# Side-chain changes in a minibinder against CheD

Target, the probable chemoreceptor glutamine deamidase CheD from Fusobacteriota: MTDTIKVGMADYKVGENPSKIITLGLGSCVGITIYDKGKKIGGMAHIMLPKNTNPEKRSLKFADVAIEEMIEELLKKGSRLSGLEAKIAGGSQMFAFSSSDEKKSIGYRNAVAVKQILKELKINLIAEDTGGKFGRTIELDLSTGELKIKTIGHGEKYI

Starting minibinder, 64 residues: MPHMTKKEYKEMSKLTKYYEQNVDALERLSEKEMDEYMKKLNIFLEYLLWRQEEEEKKRKEKKQ

A model of the two together, with the target as the first chain:
């Protein structure tokens, strides 16, 4: 039976083949998928902010917290770090009113933080679709590991 | 310092918490409403990140 697991903002979900995992509303937020193609299990996180700097206020809105917890759940399901592959999308510059420097934008900083965290954890980032100025919806197919990306006004692509 | 009034902060704090808890409500937004929401959210998150950085600076100053 195929179902679609929905991930809200500041949350993550883990699932297994043949499920799909979807998240919407990726403006400056970043969607992170981590997939074990051997076991066909994986997860998706929808983060809003880079790293948490206050250990007393941990929240899934932060990239480091969400990635760490999602990985821990996958390890408990039998995955090994060396078998995990990551893909990311989002981190766009959503300016209606006040934008001047793309590299200082929260979208850019989220994407950079996510990549840095994955590198520190030695998780192989194999694809990304970050930046730009348009929102995204993403869907992970746990049967294949493919990530479908719908960019508002610009159609679909797969990574 | 990102510009955000106290009223705007309270409104966005409640709205983001609502969408964190209600994915179906987020799904019901039109493309236009979603775009407007994402732009407001961007401003809010820039403010939150700025605040976190300022609080971190103060904590480091107190430890020295």
């Amino acid at each position: 039976m195929t179902d679609t697991i929905k991930v809200g903002m500041a949350d993550y979900k883990v699932g297994e083949n043949p499920s799909k995992i979807i998240t919407l509303g990726l403006g400056s937020c970043v969607g992170i998928t981590i997939y074990d193609k051997g076991k066909k299990i994986g997860g998706m996180a929808h983060i809003m902010l880079p790293k948490n700097t206050n250990p007393e206020k941990r929240s899934l809105k932060f990239a480091d917290v969400a990635i760490e917890e999602m990985i821990e759940e996958l390890l408990k399901k039998g995955s090994r770090l060396s078998g995990l592959e990551a893909k990311i999308a989002g981190g766009s510059q959503m300016f209606a009113f006040s934008s001047s420097d793309e590299k200082k934008s929260i979208g850019y900083r989220n994407a950079v933080a996510v990549k840095q965290i994955l590198k520190e954890l030695k998780i192989n980032l194999i694809a990304e679709d970050t930046g730009g100025k348009f929102g995204r919806t993403i869907e992970l197919d746990l049967s294949t590991g493919e990530l479908k990306i719908k960019t508002i006004g610009h159609g679909e692509k797969y990574i | 310092m990102p510009h955000m009034t106290k009223k705007e902060y309270k409104e966005m704090s409640k709205l983001t918490k609502y969408y964190e808890q209600n994915v179906d409500a987020l799904e019901r937004l039109s493309e236009k409403e979603m775009d407007e929401y994402m732009k407001k959210l961007n401003i809010f998150l820039e403010y939150l990140l700025w605040r976190q950085e300022e609080e971190e600076k103060k904590r480091k100053e107190k430890k020295q």

The site spanned target strands carrying K6, L24 and G25, loops carrying M9, M48 to N54, M94 and I152, and a helix carrying I106 and R109. Binder helices 1 and 2 met the region around target K6 and M9, while the long helix 3 crossed the rest.

All structures and binding effects were predicted by computation, and none was measured. Each step altered the parent sequence, meaning the best design up to that point. Residues belong to the binder unless marked as the target's.

## Step 1: E46L

Under E46L, predicted binding was worse. The glutamate had rested against target I106. Although leucine might seem suited to that nonpolar neighbour, the variant could not be placed reliably, leaving no contacts to explain the loss.

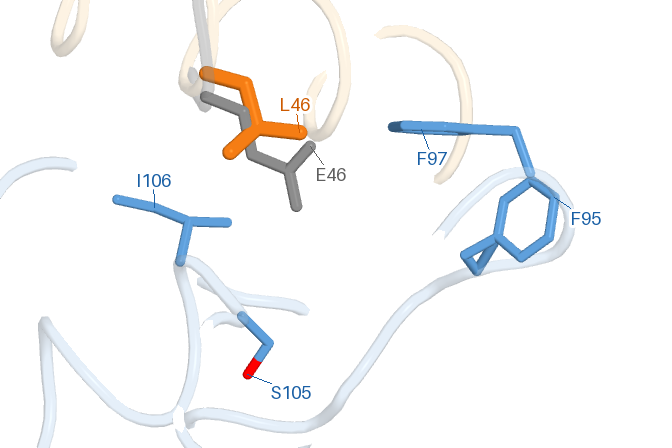
E46L near target F97 and I106, with the old side chain gray, the new one orange and target residues blue. Only one of the repeated predictions is pictured each time, with dashes for its possible hydrogen bonds; the discussion ignores those that don't recur across predictions.

## Step 2: D35M

Owing to D35M, the modelled complex strengthened greatly. Aspartate had only grazed target M94, whereas methionine packed against it, probably a better match for that nonpolar side chain. V23 also gained contact with target G8, and E31 with target I152. D35M was carried forward.

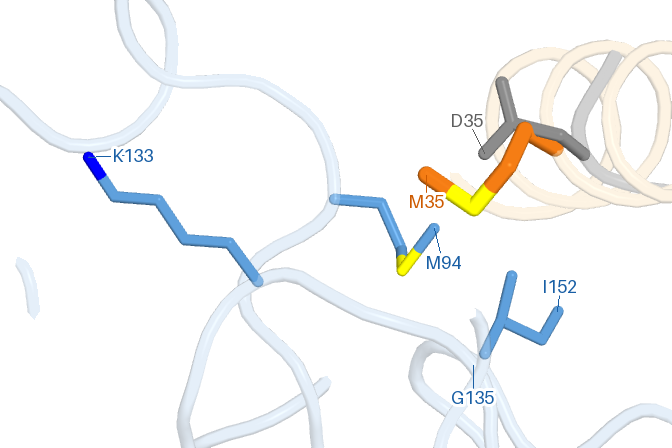
D35M with target M94, K133, G135 and I152.

## Step 3: Q52E

Set against the parent sequence, the Q52E variant was predicted to bind more weakly. Glutamate stayed against target F62 but traded a hydrogen bond to the target K51 backbone for bonds to target T53. These may not have repaid the cost of partly shielding a charge from water.

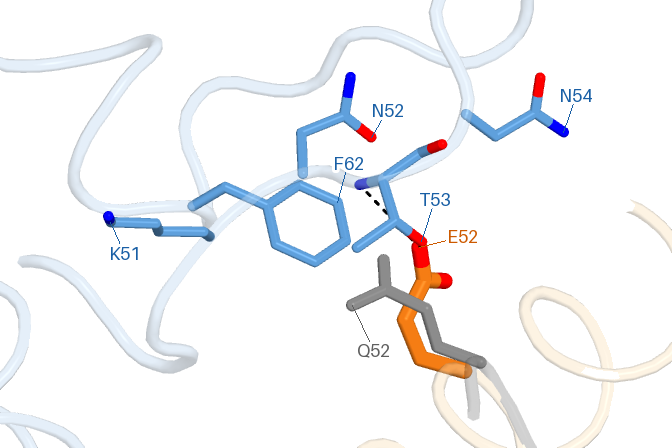
Q52E with target K51, T53 and F62.

## Step 4: D24T and R59E

With D24T and R59E, computed affinity was far lower than that of the parent sequence. Position 24 lost its salt bridge to target K6, and position 59 lost both its hydrogen bond to the target T53 backbone and its packing against target N54. The two effects could not be separated.

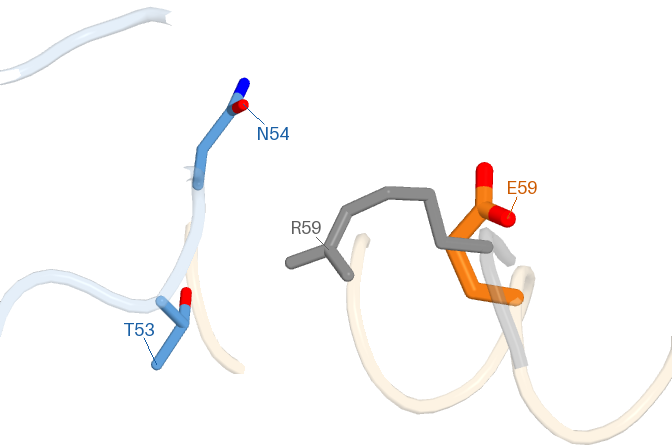
R59E with target T53 and N54.

## Step 5: Q52D

When Q52D was made, expected binding was much poorer. Aspartate lost the hydrogen bond to the target K51 backbone and only brushed target L49, T53 and F62. It carries glutamate's charge on a shorter chain, so lost reach plausibly explained the larger penalty.

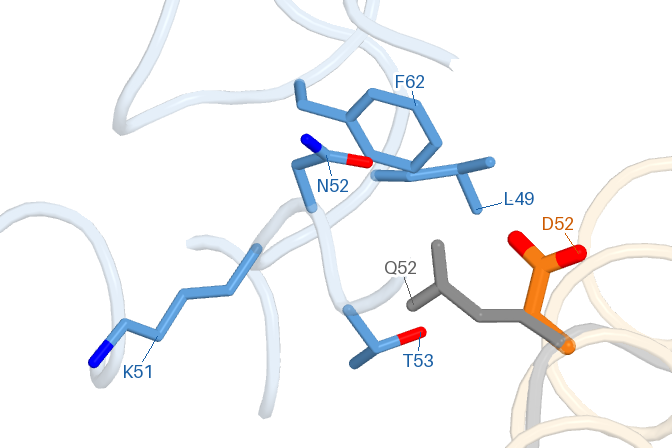
Q52D with target L49, K51, T53 and F62.

## Step 6: E27P and L45I

Under E27P and L45I, predicted binding was far worse. E27 had formed a salt bridge with target K6, and L45 had lain against target M48 and L49. No dependable arrangement emerged for the variant. Proline may have disrupted helix 2, or isoleucine's branching may have fitted poorly.

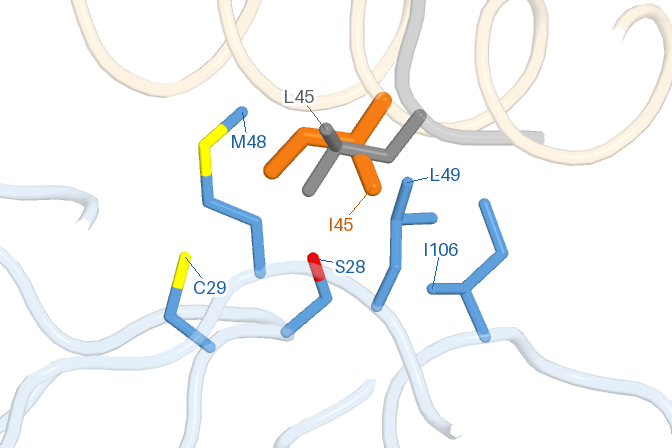
L45I with target M48, L49 and I106.

## Step 7: E46Q

Owing to E46Q, the modelled complex weakened. Glutamine kept contact with target I106 and added a hydrogen bond to target S98, but packing was lost elsewhere, including that of M35 against target M94. Since leucine also fared worse, the negative charge may have been useful here.

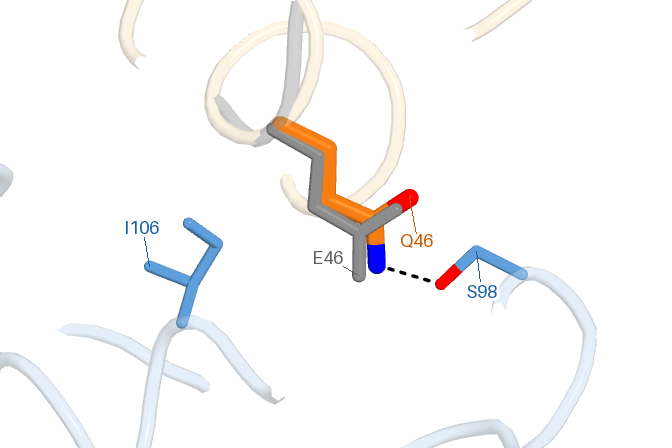
E46Q with target S98 and I106.

## Step 8: M34N

Compared with the parent sequence, the M34N variant was predicted to bind less tightly. Methionine had covered target G25, while asparagine made no lasting contact. Glycine leaves the strand backbone exposed, and a short polar side chain probably could not cover it.

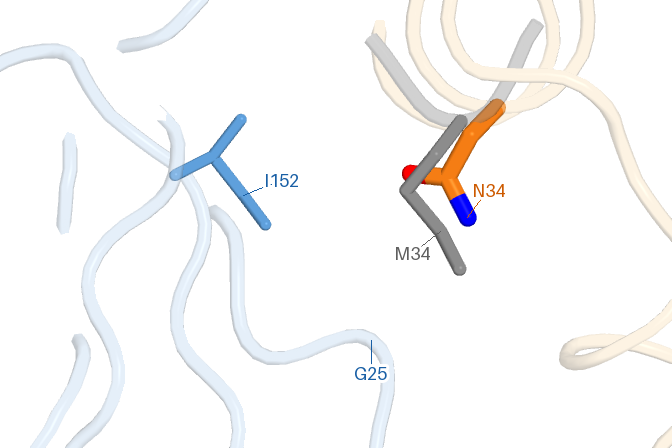
M34N with target G25 and I152.

## Step 9: N42I and L45F

The computed affinity of the variant with N42I and L45F was far lower. N42 had contacted target M94, and L45 target M48 and L49, but the variant's position on the target was uncertain. Crowding by either new side chain was possible, though unconfirmed.

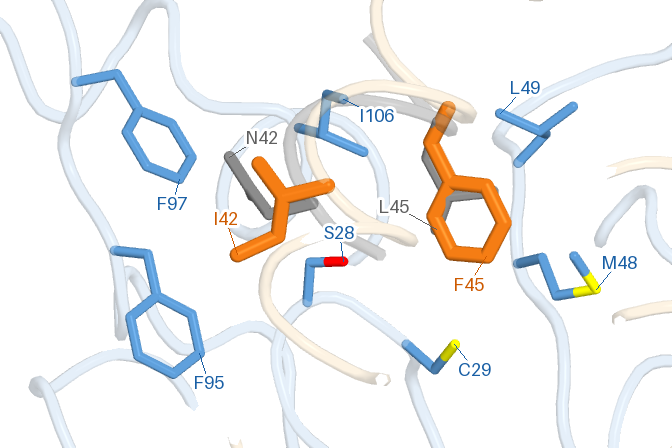
N42I and L45F with target S28, M48, L49 and F95.

## Step 10: L41T

Once L41T was made, binding was expected to be poorer. Leucine had lightly touched target M9, C29 and M48, and threonine skimmed only target M9. L45 also lost contact with target L49, suggesting that L41 supported neighbouring packing.

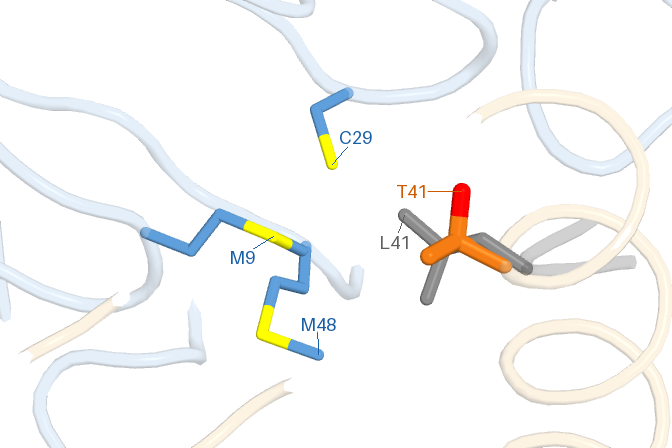
L41T with target M9, C29 and M48.

## Step 11: E46W and E55L

Under E46W and E55L, predicted binding was much worse. Tryptophan spread across target K104, S105 and I106, while position 55 lost its faint contact with target K57. M38, N42 and L49 lost contact with target G27, M94 and P50, respectively. Added bulk or the removal of two negative charges may have unsettled helix 3.

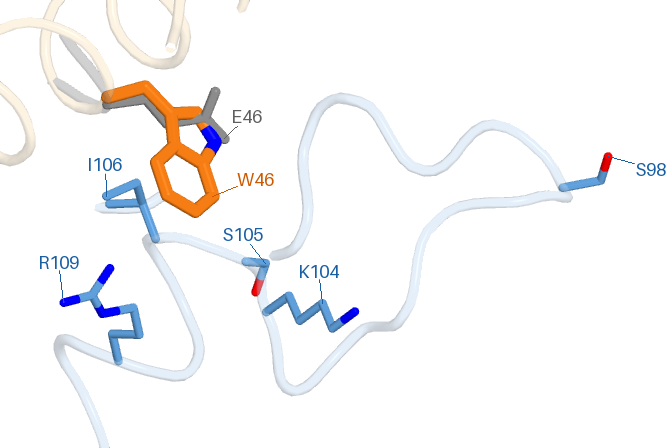
E46W with target K104, S105 and I106.

## Step 12: L48I and L49R

Owing to L48I and L49R, the modelled complex weakened sharply. I48 sat closer against target L49, but position 49 lost contact with target P50 and placed a positive charge near target R109. Repulsion was a plausible cause, although L49R was not tried alone.

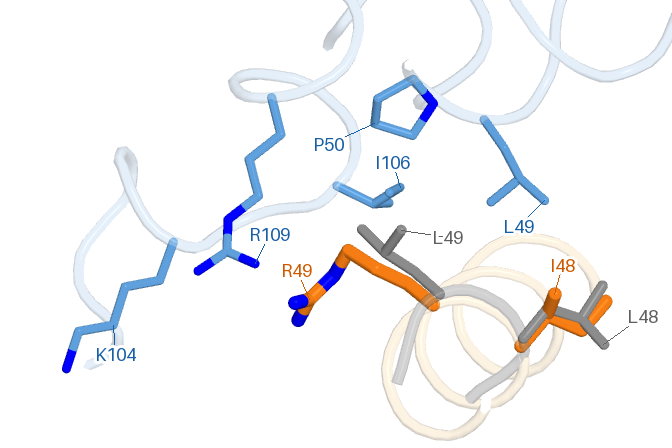
L48I and L49R with target L49, P50, I106 and R109.

## Step 13: E27T

The E27T variant and the parent sequence were predicted to bind about equally. Threonine preserved packing against target L24 without the salt bridge to target K6, which therefore appeared dispensable here. The change was not retained.

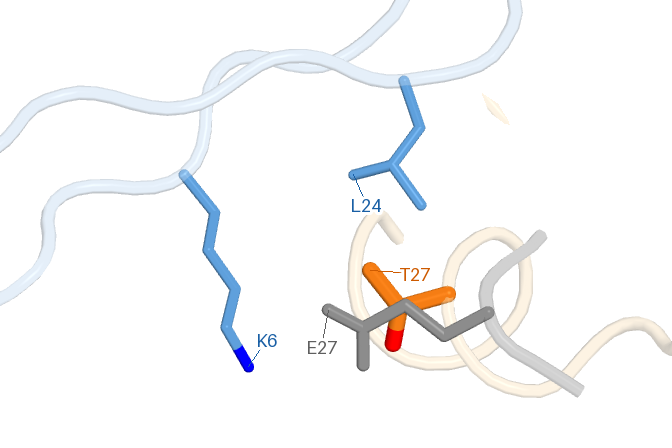
E27T with target K6 and L24.

## Step 14: E31D and M38L

With E31D and M38L, computed affinity was higher. D31 still met target I152, and L38 still covered target G25, G27 and M94, though not G135. Elsewhere, L26 reached target L24 and M35 reached target F134, while Y37 left target M9. The gain may have reflected better overall seating and could not be assigned to either change. Both were carried forward.

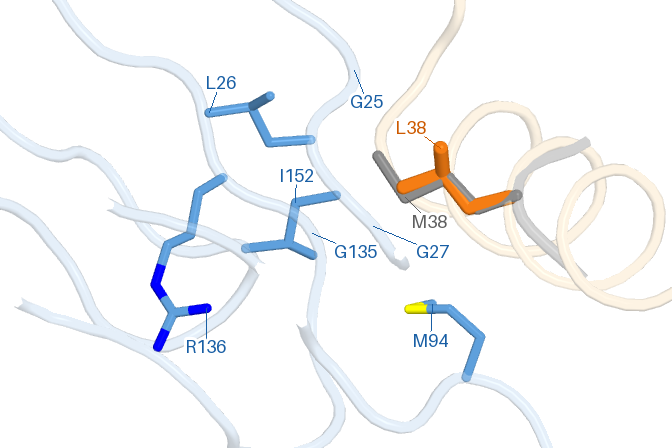
M38L with target G25, G27, M94 and G135.

## Step 15: V23L and L26F

When V23L and L26F were made, expected binding was better. L23 maintained contact with target K6 and G8, and F26 extended beyond target L24 to target M9 and G25. Y37 and L41 settled against target M9 and M48, respectively. Broader nonpolar packing apparently outweighed losing the D24 salt bridge to target K6 and an N42 hydrogen bond to target S28. The pair entered the parent sequence together.

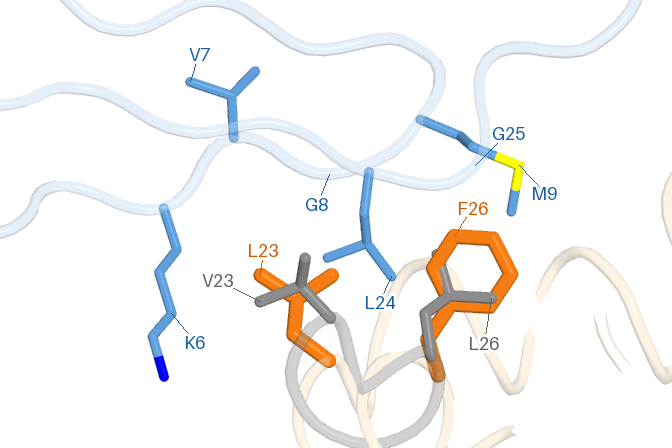
V23L and L26F with target K6, G8, M9, L24 and G25.

## Step 16: L38F

Under L38F, predicted binding was far worse. Phenylalanine retained leucine's contacts and added target F95, but T16 and F26 lost target M9, and M34 lost target G25. The ring may have propped the binder away from the surrounding surface.

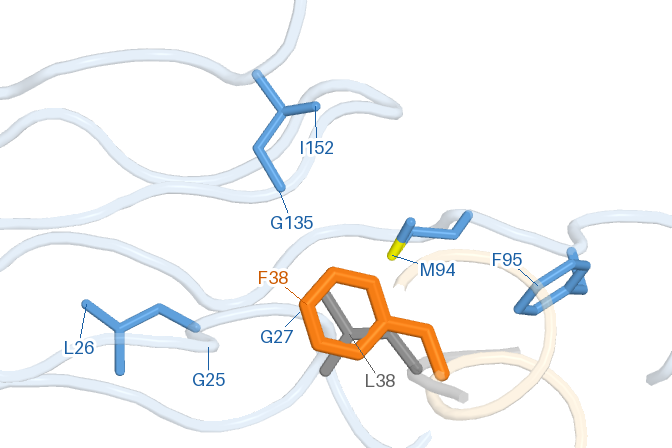
L38F with target G25, G27, M94 and F95.

## Step 17: K39L and L49P

Owing to K39L and L49P, the modelled complex weakened greatly. K39 had scarcely reached target M94, whereas L49 had nestled among target P50, I106 and R109. The variant had no reliable placement. Disruption of helix 3 by proline seemed the likelier cause, but was not isolated.

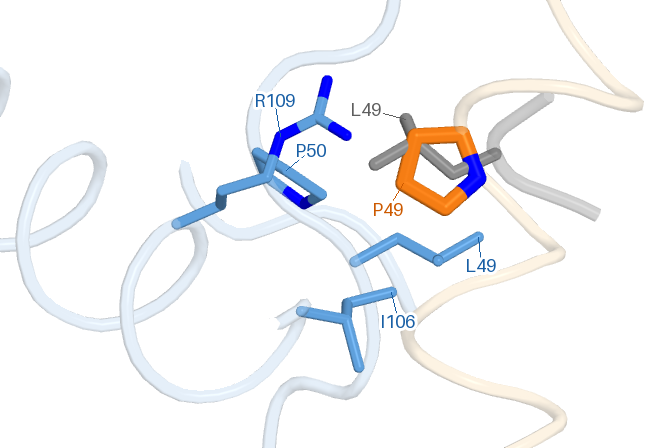
L49P laid onto the earlier design's pose, with target P50, I106 and R109.

## Step 18: K39N and L45E

Relative to the parent sequence, the variant with K39N and L45E was predicted to bind far more weakly. Position 39 remained marginal. E45 met target S28, M48 and I106 but no longer target L49, and F26 and Y37 lost target M9. A charge among largely nonpolar neighbours was probably costly, though K39N may have contributed.

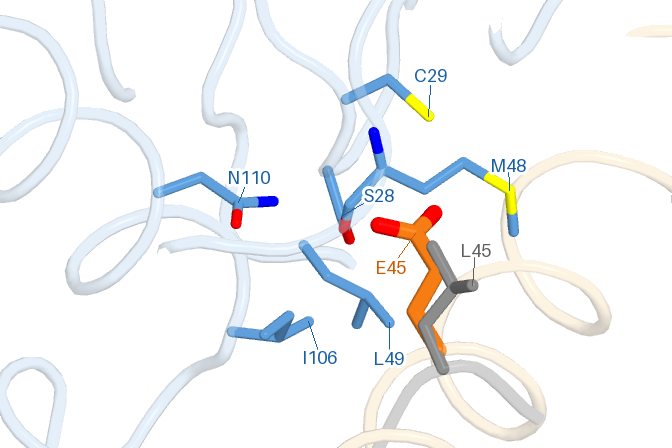
L45E with target S28, M48, L49 and I106.

## Final design: V23L, L26F, E31D, D35M and M38L

The best design came from step 15. Its interface was modelled with confidence, and it was predicted to bind far better than the starting minibinder.

Final sequence: MPHMTKKEYKEMSKLTKYYEQNLDAFERLSDKEMMEYLKKLNIFLEYLLWRQEEEEKKRKEKKQ

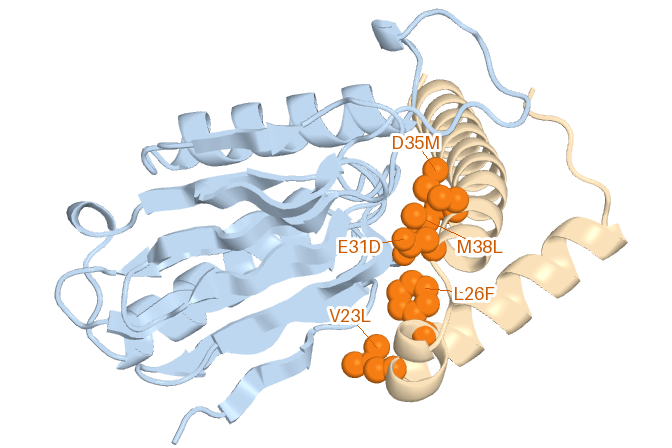
The final complex, with the target pale blue, the binder pale orange and side chains that differ from the start as orange spheres.

## What the predictions favoured

The predictions favoured nonpolar side chains of fitting size over target M9, G25 and M94. Methionine at 35 gave the only gain traceable to a single change, and methionine at 34 outperformed asparagine. Leucine at 23 with phenylalanine at 26 helped as a pair, as did aspartate at 31 with leucine at 38.

Further along helix 3, they favoured keeping leucines at 41, 45 and 49 against target M48 to P50 and I106, with glutamate at 46 and neutral glutamine at 52. E53 paired with target R109 but was never varied, and R59, which bonded to the target T53 backbone, was varied only in combination. Individual salt bridges to target K6 seemed less important.

The predictions argued against acids at 52, phenylalanine at 38 and small polar residues at 34 or 41. Paired changes also cast doubt on proline within helices, a charge at 45 and a positive residue facing target R109. An added contact tended not to help when packing elsewhere was lost with it.